Student: How does a binder cover a surface where oily side chains sit among acidic and polar ones? Burying the first kind is favorable, but taking water away from the second has a cost. That is the problem at this site on TusB, a sulfurtransferase complex subunit from Nitrincola.

The target sequence is: MTTLHTLNQAPSNVNLMQSCVGSLQPDDTLLLIEDGVYWLLNTHRAKLPAALKIKALRLDAQARGLTPLVSEVDLIEMDEFINLSVLHNKIVSWF

The starting binder, a nanobody, is: DVQLVESGGGLVQPGGSLRLSCAASESTIAGQIMAWYRQGPGEQRELVAVIVTPRTIWYADSVKGRFTISRDNAKNMVYLLMSNLRPEDTAVYYCNRLNGGPWGQGTQVTVSS

In silico complex, binder last:
Amino acid sequence: MTTLHTLNQAPSNVNLMQSCVGSLQPDDTLLLIEDGVYWLLNTHRAKLPAALKIKALRLDAQARGLTPLVSEVDLIEMDEFINLSVLHNKIVSWF
Amino acid sequence: DVQLVESGGGLVQPGGSLRLSCAASESTIAGQIMAWYRQGPGEQRELVAVIVTPRTIWYADSVKGRFTISRDNAKNMVYLLMSNLRPEDTAVYYCNRLNGGPWGQGTQVTVSS
């Protein structure tokens, strides 16, 4: 049983991310959306488990000017998000 | 969990339009990823459209350019505007959280001359 977690709030909401990370199981995926994409900035990403499987919507990163500051392999499109939702047994939204 | 009630279905001629509504209660849809599904006669339920935010939306190829999903978080509503309807769009339409459950009763859309 695997879960796709989505999180939409910036690092100013540390408690939300702490709750999300505390619920992760092996093979779960974290998808950052909206302001959540700021968690991929180096200083914020360093606060998260190194082995965490983490992705972000490219559209949200682009809208916030983050594309040149984050790893390309972490950015996905909406079609890829839909594929992830099929590959995981459930989705949990953190907001 | 969120309780969802679909409405706005009906009988319409090919090329016509309908606007479906999804009223949520018990919990807010704000922050949730919402979707419309449909199930045609003898078919499996299929994903039609997904909305994360008003700018972050996905459509199945079969409905691109004809259907528009939207949401109003303040009213706890999700909508599906269906234009240029075809007989193959005939189905019971359901809204839900993406990969959520349980399902509501849905709303029947019938496209026939």

Tutor: Every verdict on binding here, like every structure, comes from computation rather than experiment. Numbering runs sequentially along each chain, with no antibody scheme. Each mutant is built on the working design, the best so far, and compared with it.

Student: What happens with A30G in CDR1 together with L98F in CDR3?

Tutor: That mutant ranks far lower. Binder residue 30 only grazes target Phe95, as alanine or glycine. Binder Leu98 rests on target Phe81, Ser85 and Ile91, and phenylalanine adds target Ile82. However, binder Ile33 leaves Phe81, and binder Asn99 loses its hydrogen bond to the Ser85 backbone. The ring may disturb its neighbors, though the two swaps cannot be separated.

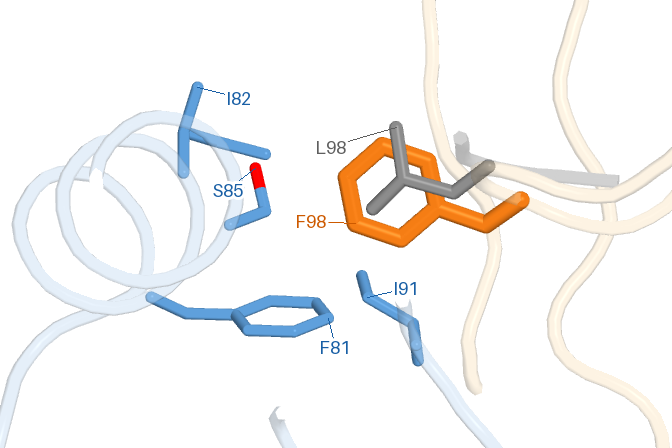
L98F beside target Phe81, Ile82, Ser85 and Ile91, with the old side chain gray, the new one orange and target residues blue. Throughout, dashed lines are the polar contacts of just the one model drawn; the discussion ignores those that don't recur across predictions.

Student: And a small polar residue there, L98T?

Tutor: It ranks lower. Threonine hydrogen-bonds to target Ser85 and its backbone but gives up leucine's packing on target Phe81 and Ile91. Other contacts shift, and binder Asn99 again loses its backbone bond. The new polar contacts apparently do not repay the lost hydrophobic cover.

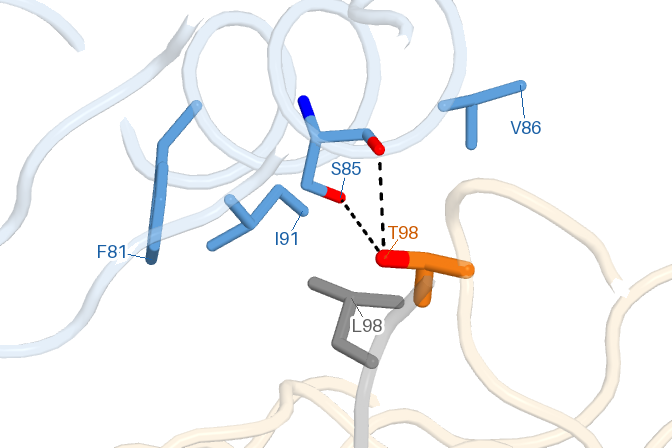
L98T with target Phe81, Ser85, Val86 and Ile91.

Student: What about W58V, in CDR2?

Tutor: The mutant ranks far lower, and the prediction cannot place it reliably. Binder Trp58 lies across Met78, Asp79 and Ile82 on a target helix and hydrogen-bonds to Asp79. Valine has neither that broad face nor a donor, which is the likely problem.

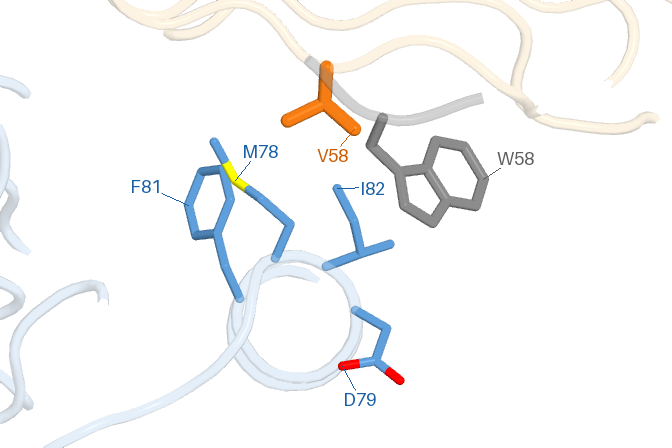
W58V with target Met78, Asp79, Phe81 and Ile82.

Student: Suppose a CDR2 side chain grows instead, with V52W?

Tutor: This also ranks far lower, with no dependable binding mode. Binder Val52 only brushes target Ile33, Met78 and Phe81. Light contact can suggest spare room, but probably not enough here for an indole ring.

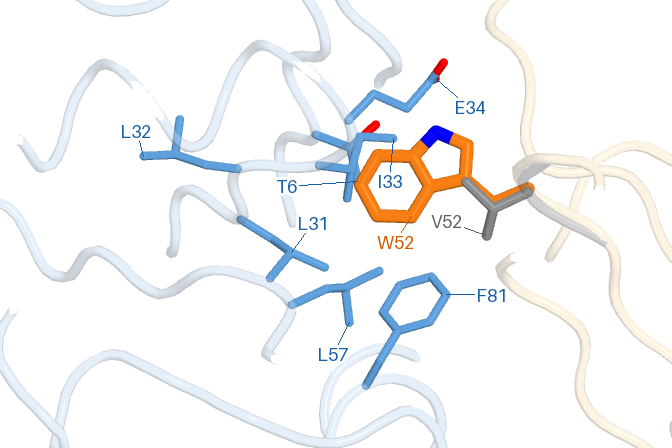
V52W laid onto the earlier design's pose, near target Thr6, Ile33, Glu34, Leu57 and Phe81.

Student: How do I29L in CDR1 and T56L in CDR2 fare together?

Tutor: The pair ranks lower. Binder residue 29 has no lasting target contact in either form. Binder Thr56 sits against target Leu59 and Met78, whereas leucine meets target Leu57 and Asp60. Covering a carboxylate with a group that cannot hydrogen-bond may be costly, although I29L could contribute too.

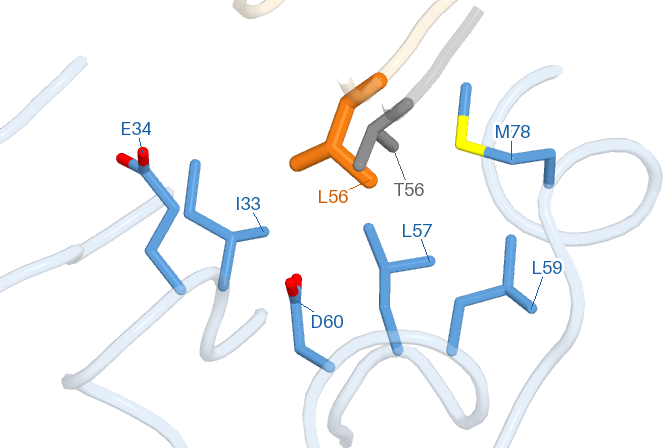
T56L with target Leu57, Leu59, Asp60 and Met78.

Student: What does N99L do in CDR3?

Tutor: It ranks far lower and leaves the complex uncertain. Binder Asn99 touches target Ile91 and hydrogen-bonds to the backbone of target Ser85. Leucine is similar in size but has no polar group, so that backbone probably loses a partner.

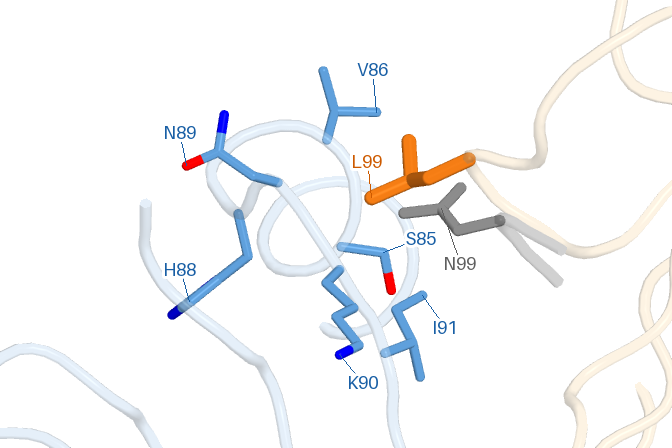
N99L with target Ser85, His88, Asn89 and Ile91.

Student: And removing a charge from CDR2 with R55S?

Tutor: The ranking is essentially unchanged. Arginine and serine at this binder position both just skim target Leu59, suggesting that it contributes little in this design. The starting sequence remains the working design.

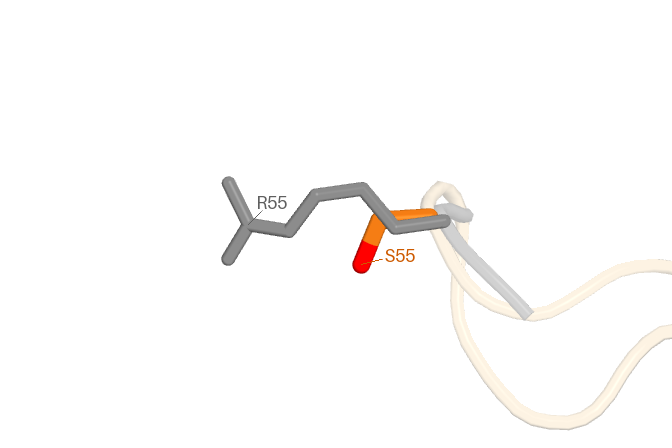
R55S, with no target residue close enough to be drawn.

Student: Binder position 58 faces an aspartate. How does W58R do?

Tutor: Far lower is the verdict, and no trustworthy pose emerges. Arginine could in principle pair with target Asp79, but its narrow, flexible chain seems a poor substitute for tryptophan's ring over target Met78 and Ile82.

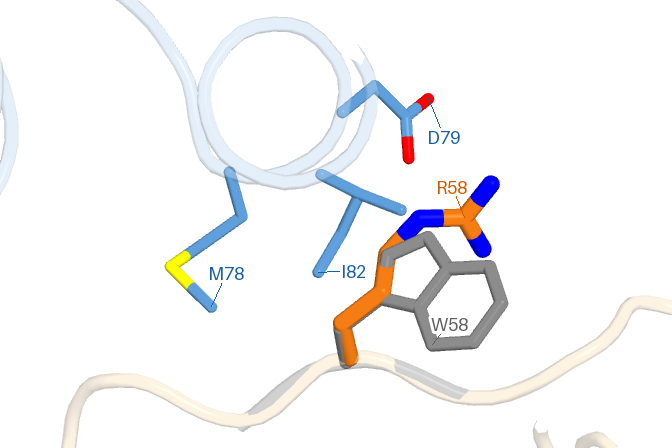
W58R laid onto the earlier design's pose, with target Met78, Asp79 and Ile82.

Student: What about T56N?

Tutor: That ranks higher and becomes the working design. Like threonine, binder Asn56 packs on target Met78, but it trades target Leu59 for Leu57 and hydrogen-bonds to target Asp60. Binder Val52 also settles against Met78 and Phe81. The amide plausibly gives the carboxylate a partner, which the earlier leucine could not.

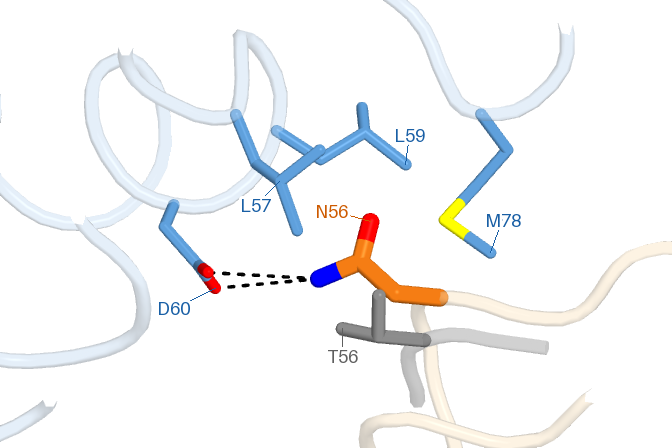
T56N with target Leu57, Leu59, Asp60 and Met78.

Student: With Asn56 in place, how does V52W behave?

Tutor: Once more it ranks far lower, without a reliable pose. Binder Val52 now nestles among target Ile33, Met78 and Phe81. The same result in both backgrounds suggests that this space is too tight for tryptophan.

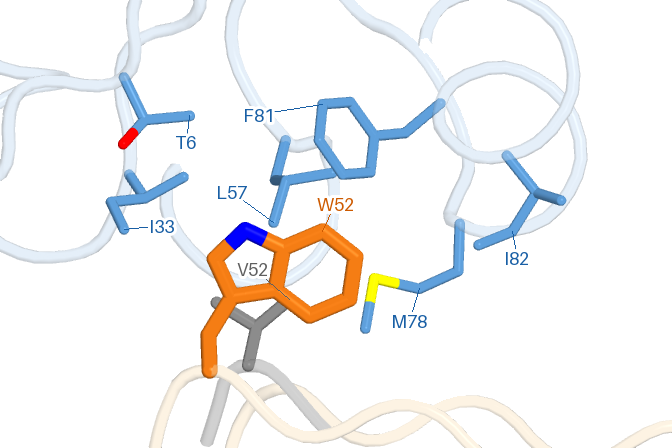
V52W with target Thr6, Ile33, Leu57, Met78 and Phe81.

Student: What if G31W in CDR1 comes with W58T?

Tutor: The combination ranks far lower, and its placement is unresolved. Binder Gly31 has only glancing contact with target Asn8, Ser93 and Phe95. Threonine at 58 removes the ring that covers target Met78, Asp79 and Ile82. Given the other swaps at 58, that may be enough, so we learn little about G31W.

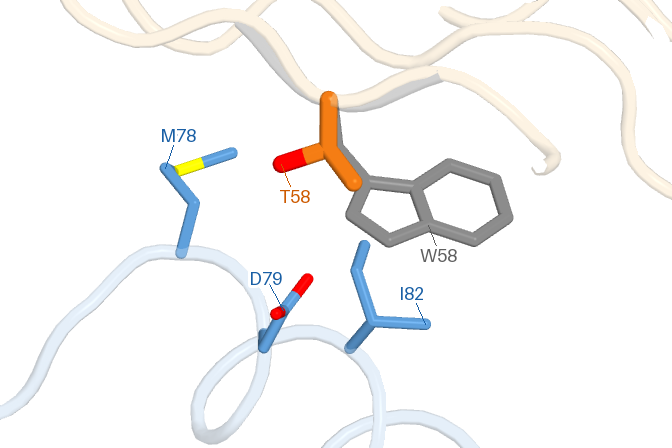
W58T laid onto the earlier design's pose, with target Met78, Asp79 and Ile82.

Student: How about two aromatic rings, I33F in CDR1 and V52F?

Tutor: They rank lower. Binder Ile33 contacts target Thr6 and Phe81, and phenylalanine extends that to target Ile33 and Met78. Binder Phe52 keeps target Ile33 but exchanges Met78 and Phe81 for the acidic Glu34. The rings may compete for one hydrophobic patch, though neither swap is isolated.

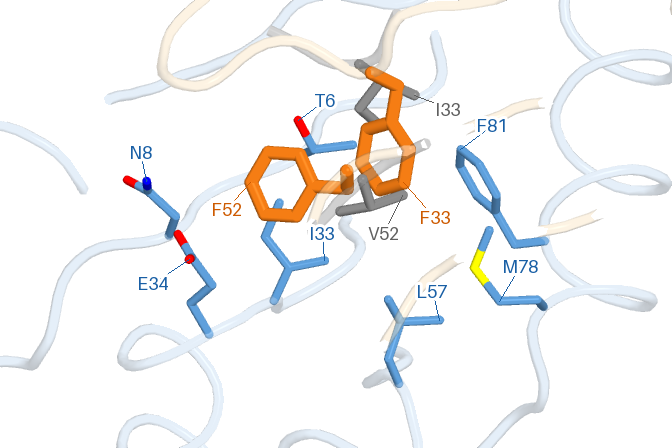
I33F and V52F with target Thr6, Ile33, Glu34, Met78 and Phe81.

Student: And I33K paired with L98I?

Tutor: This mutant ranks far lower, with no convincing docked arrangement. Both original binder residues lean on target Phe81. Lysine would bring a charge to that oily surface, while isoleucine branches closer to the backbone than leucine and may fit differently. Either could be responsible.

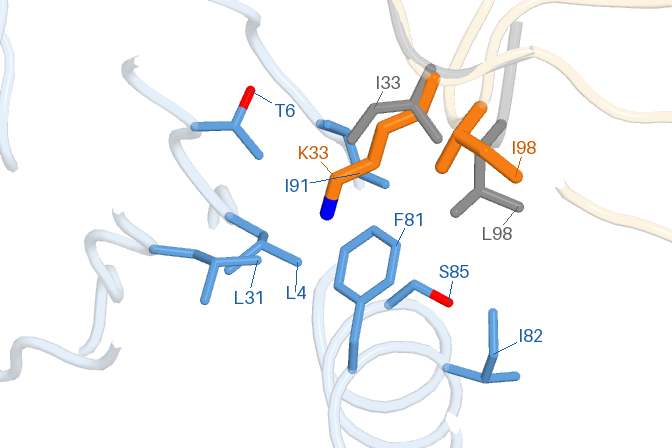
I33K and L98I laid onto the earlier design's pose, near target Thr6, Phe81, Ser85 and Ile91.

Student: What happens if position 58 stays aromatic, with W58Y?

Tutor: It ranks far lower. Tyrosine still packs on target Met78, Asp79 and Ile82, but the hydrogen bond to Asp79 disappears. Together with the other swaps here, this suggests that the site favors both tryptophan's broad ring and the placement of its NH.

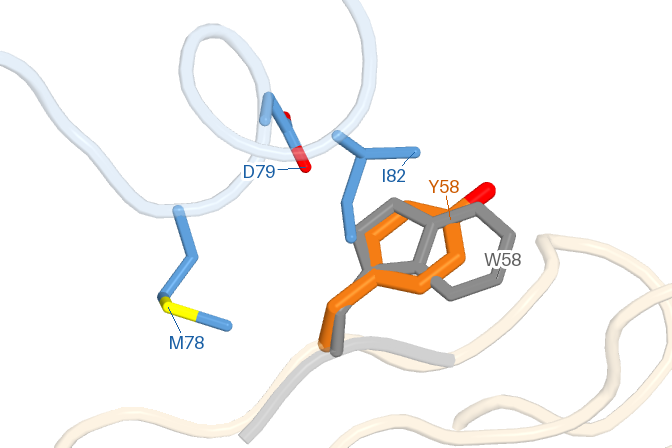
W58Y with target Met78, Asp79 and Ile82.

Student: What comes of A30G with N99R?

Tutor: The mutant ranks higher, and the working design takes both swaps. Binder Arg99 keeps asparagine's contact with target Ile91 and its bond to the Ser85 backbone. It also packs on Ser85 and bonds to the backbone of target His88 and Asn89, in a loop. A long side chain tipped with donors suits exposed carbonyls. Binder Gly30 still only grazes target Phe95, so arginine is the likelier cause, but glycine's share is unknown.

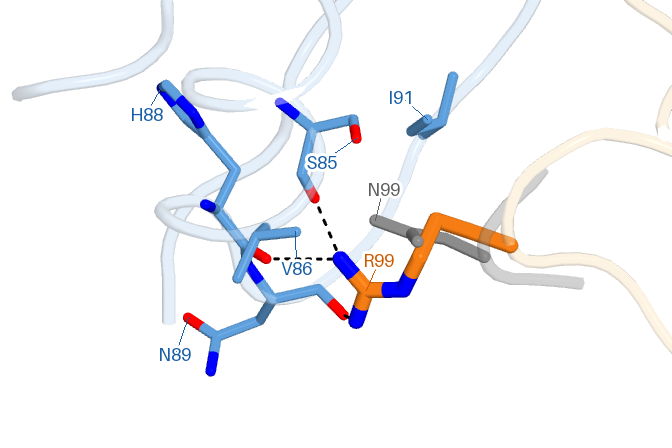
N99R with target Ser85, Val86, His88, Asn89 and Ile91.

Student: Back in CDR2, what does T53N do?

Tutor: It ranks higher and is carried forward. Binder Thr53 merely rests against target Glu34, while asparagine hydrogen-bonds to both Glu34 and Asp60. Its amide probably satisfies these acids better. Nearby, binder Val50 gains target Met78, Val52 regains target Phe81, which it lost in the previous step, and Arg55 reaches target Ala63. Binder Ile33 lets go of target Thr6.

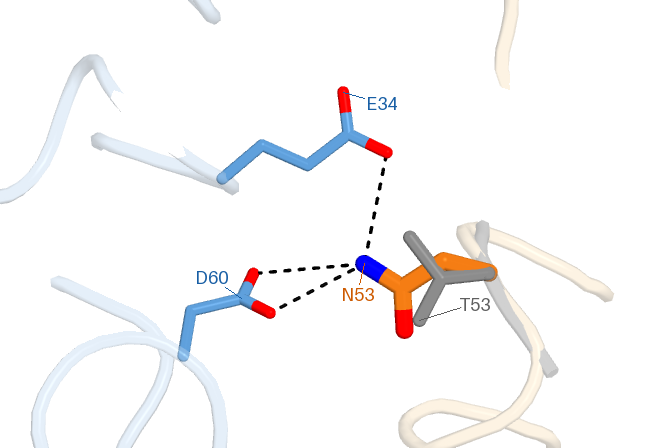
T53N with target Glu34 and Asp60.

Student: How does R99Y compare?

Tutor: Tyrosine ranks lower. It retains arginine's packing on target Ser85 and Ile91 but none of the bonds to the backbone of Ser85, His88 and Asn89. As with leucine, the inference is that this binder position needs well-placed donors as well as bulk.

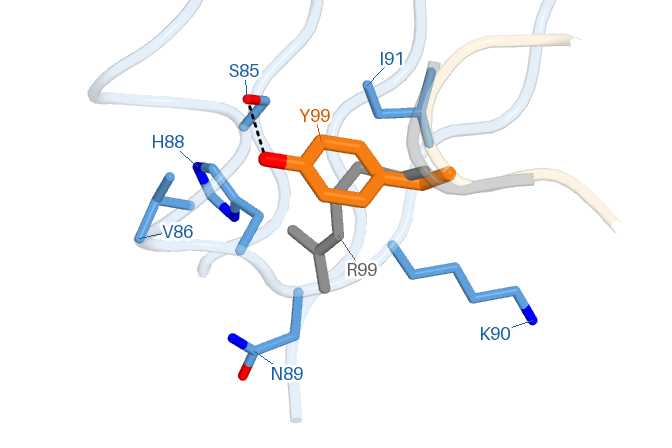
R99Y with target Ser85, His88, Asn89 and Ile91.

Student: And restoring the original residue with N56T?

Tutor: The reversal ranks far lower. Threonine keeps target Met78 but loses Leu57 and the hydrogen bond to Asp60, and binder Val50 and Val52 shed contacts too. Asn56 thus appears to support the surrounding CDR2 packing, even with Asn53 also bonded to Asp60.

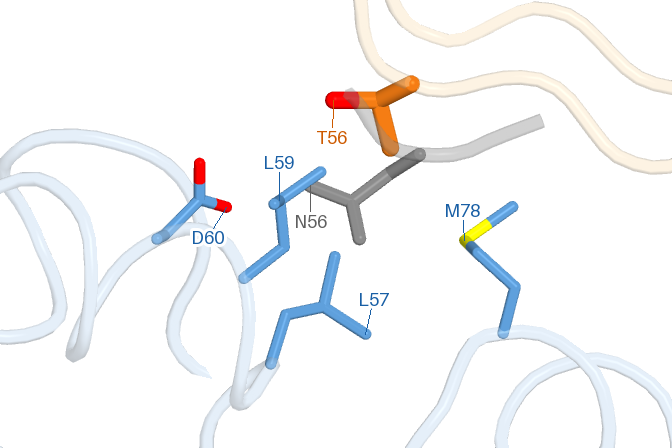
N56T with target Leu57, Leu59, Asp60 and Met78.

Student: Which design comes out best overall?

Tutor: The one carrying A30G, T53N, T56N and N99R. It ranks far higher than the start and has a confidently predicted interface, though whether it really binds is unknown.

Its sequence is: DVQLVESGGGLVQPGGSLRLSCAASESTIGGQIMAWYRQGPGEQRELVAVIVNPRNIWYADSVKGRFTISRDNAKNMVYLLMSNLRPEDTAVYYCNRLRGGPWGQGTQVTVSS

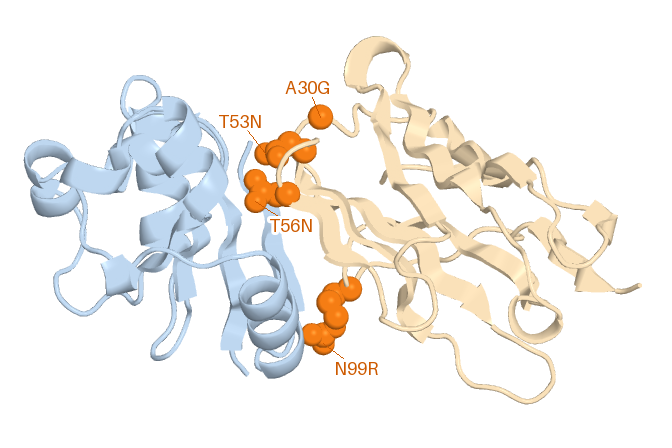
The whole final complex, with the target pale blue, the binder pale orange and the side chains that differ from the start as orange spheres.

Student: So what does this target want from a binder?

Tutor: The predictions favor a close-fitting hydrophobic center with hydrogen-bond donors around it. Binder Ile33, Val50, Val52 and Leu98 share the oily surface formed by target Ile33, Leu57, Met78, Phe81, Ile82 and Ile91. Tryptophan at binder position 58 covers Met78 and Ile82 while bonding to target Asp79. Asparagines at 53 and 56 serve the target's acidic Glu34 and Asp60, and arginine at 99 reaches the target backbone at Ser85, His88 and Asn89.

The predictions argue against replacing Trp58, putting tryptophan at 52, trading Leu98 for threonine, or giving up the side-chain hydrogen bonds at 53, 56 and 99. Phenylalanine at 33, 52 or 98 and lysine at 33 also look unpromising, though that evidence comes only from paired swaps.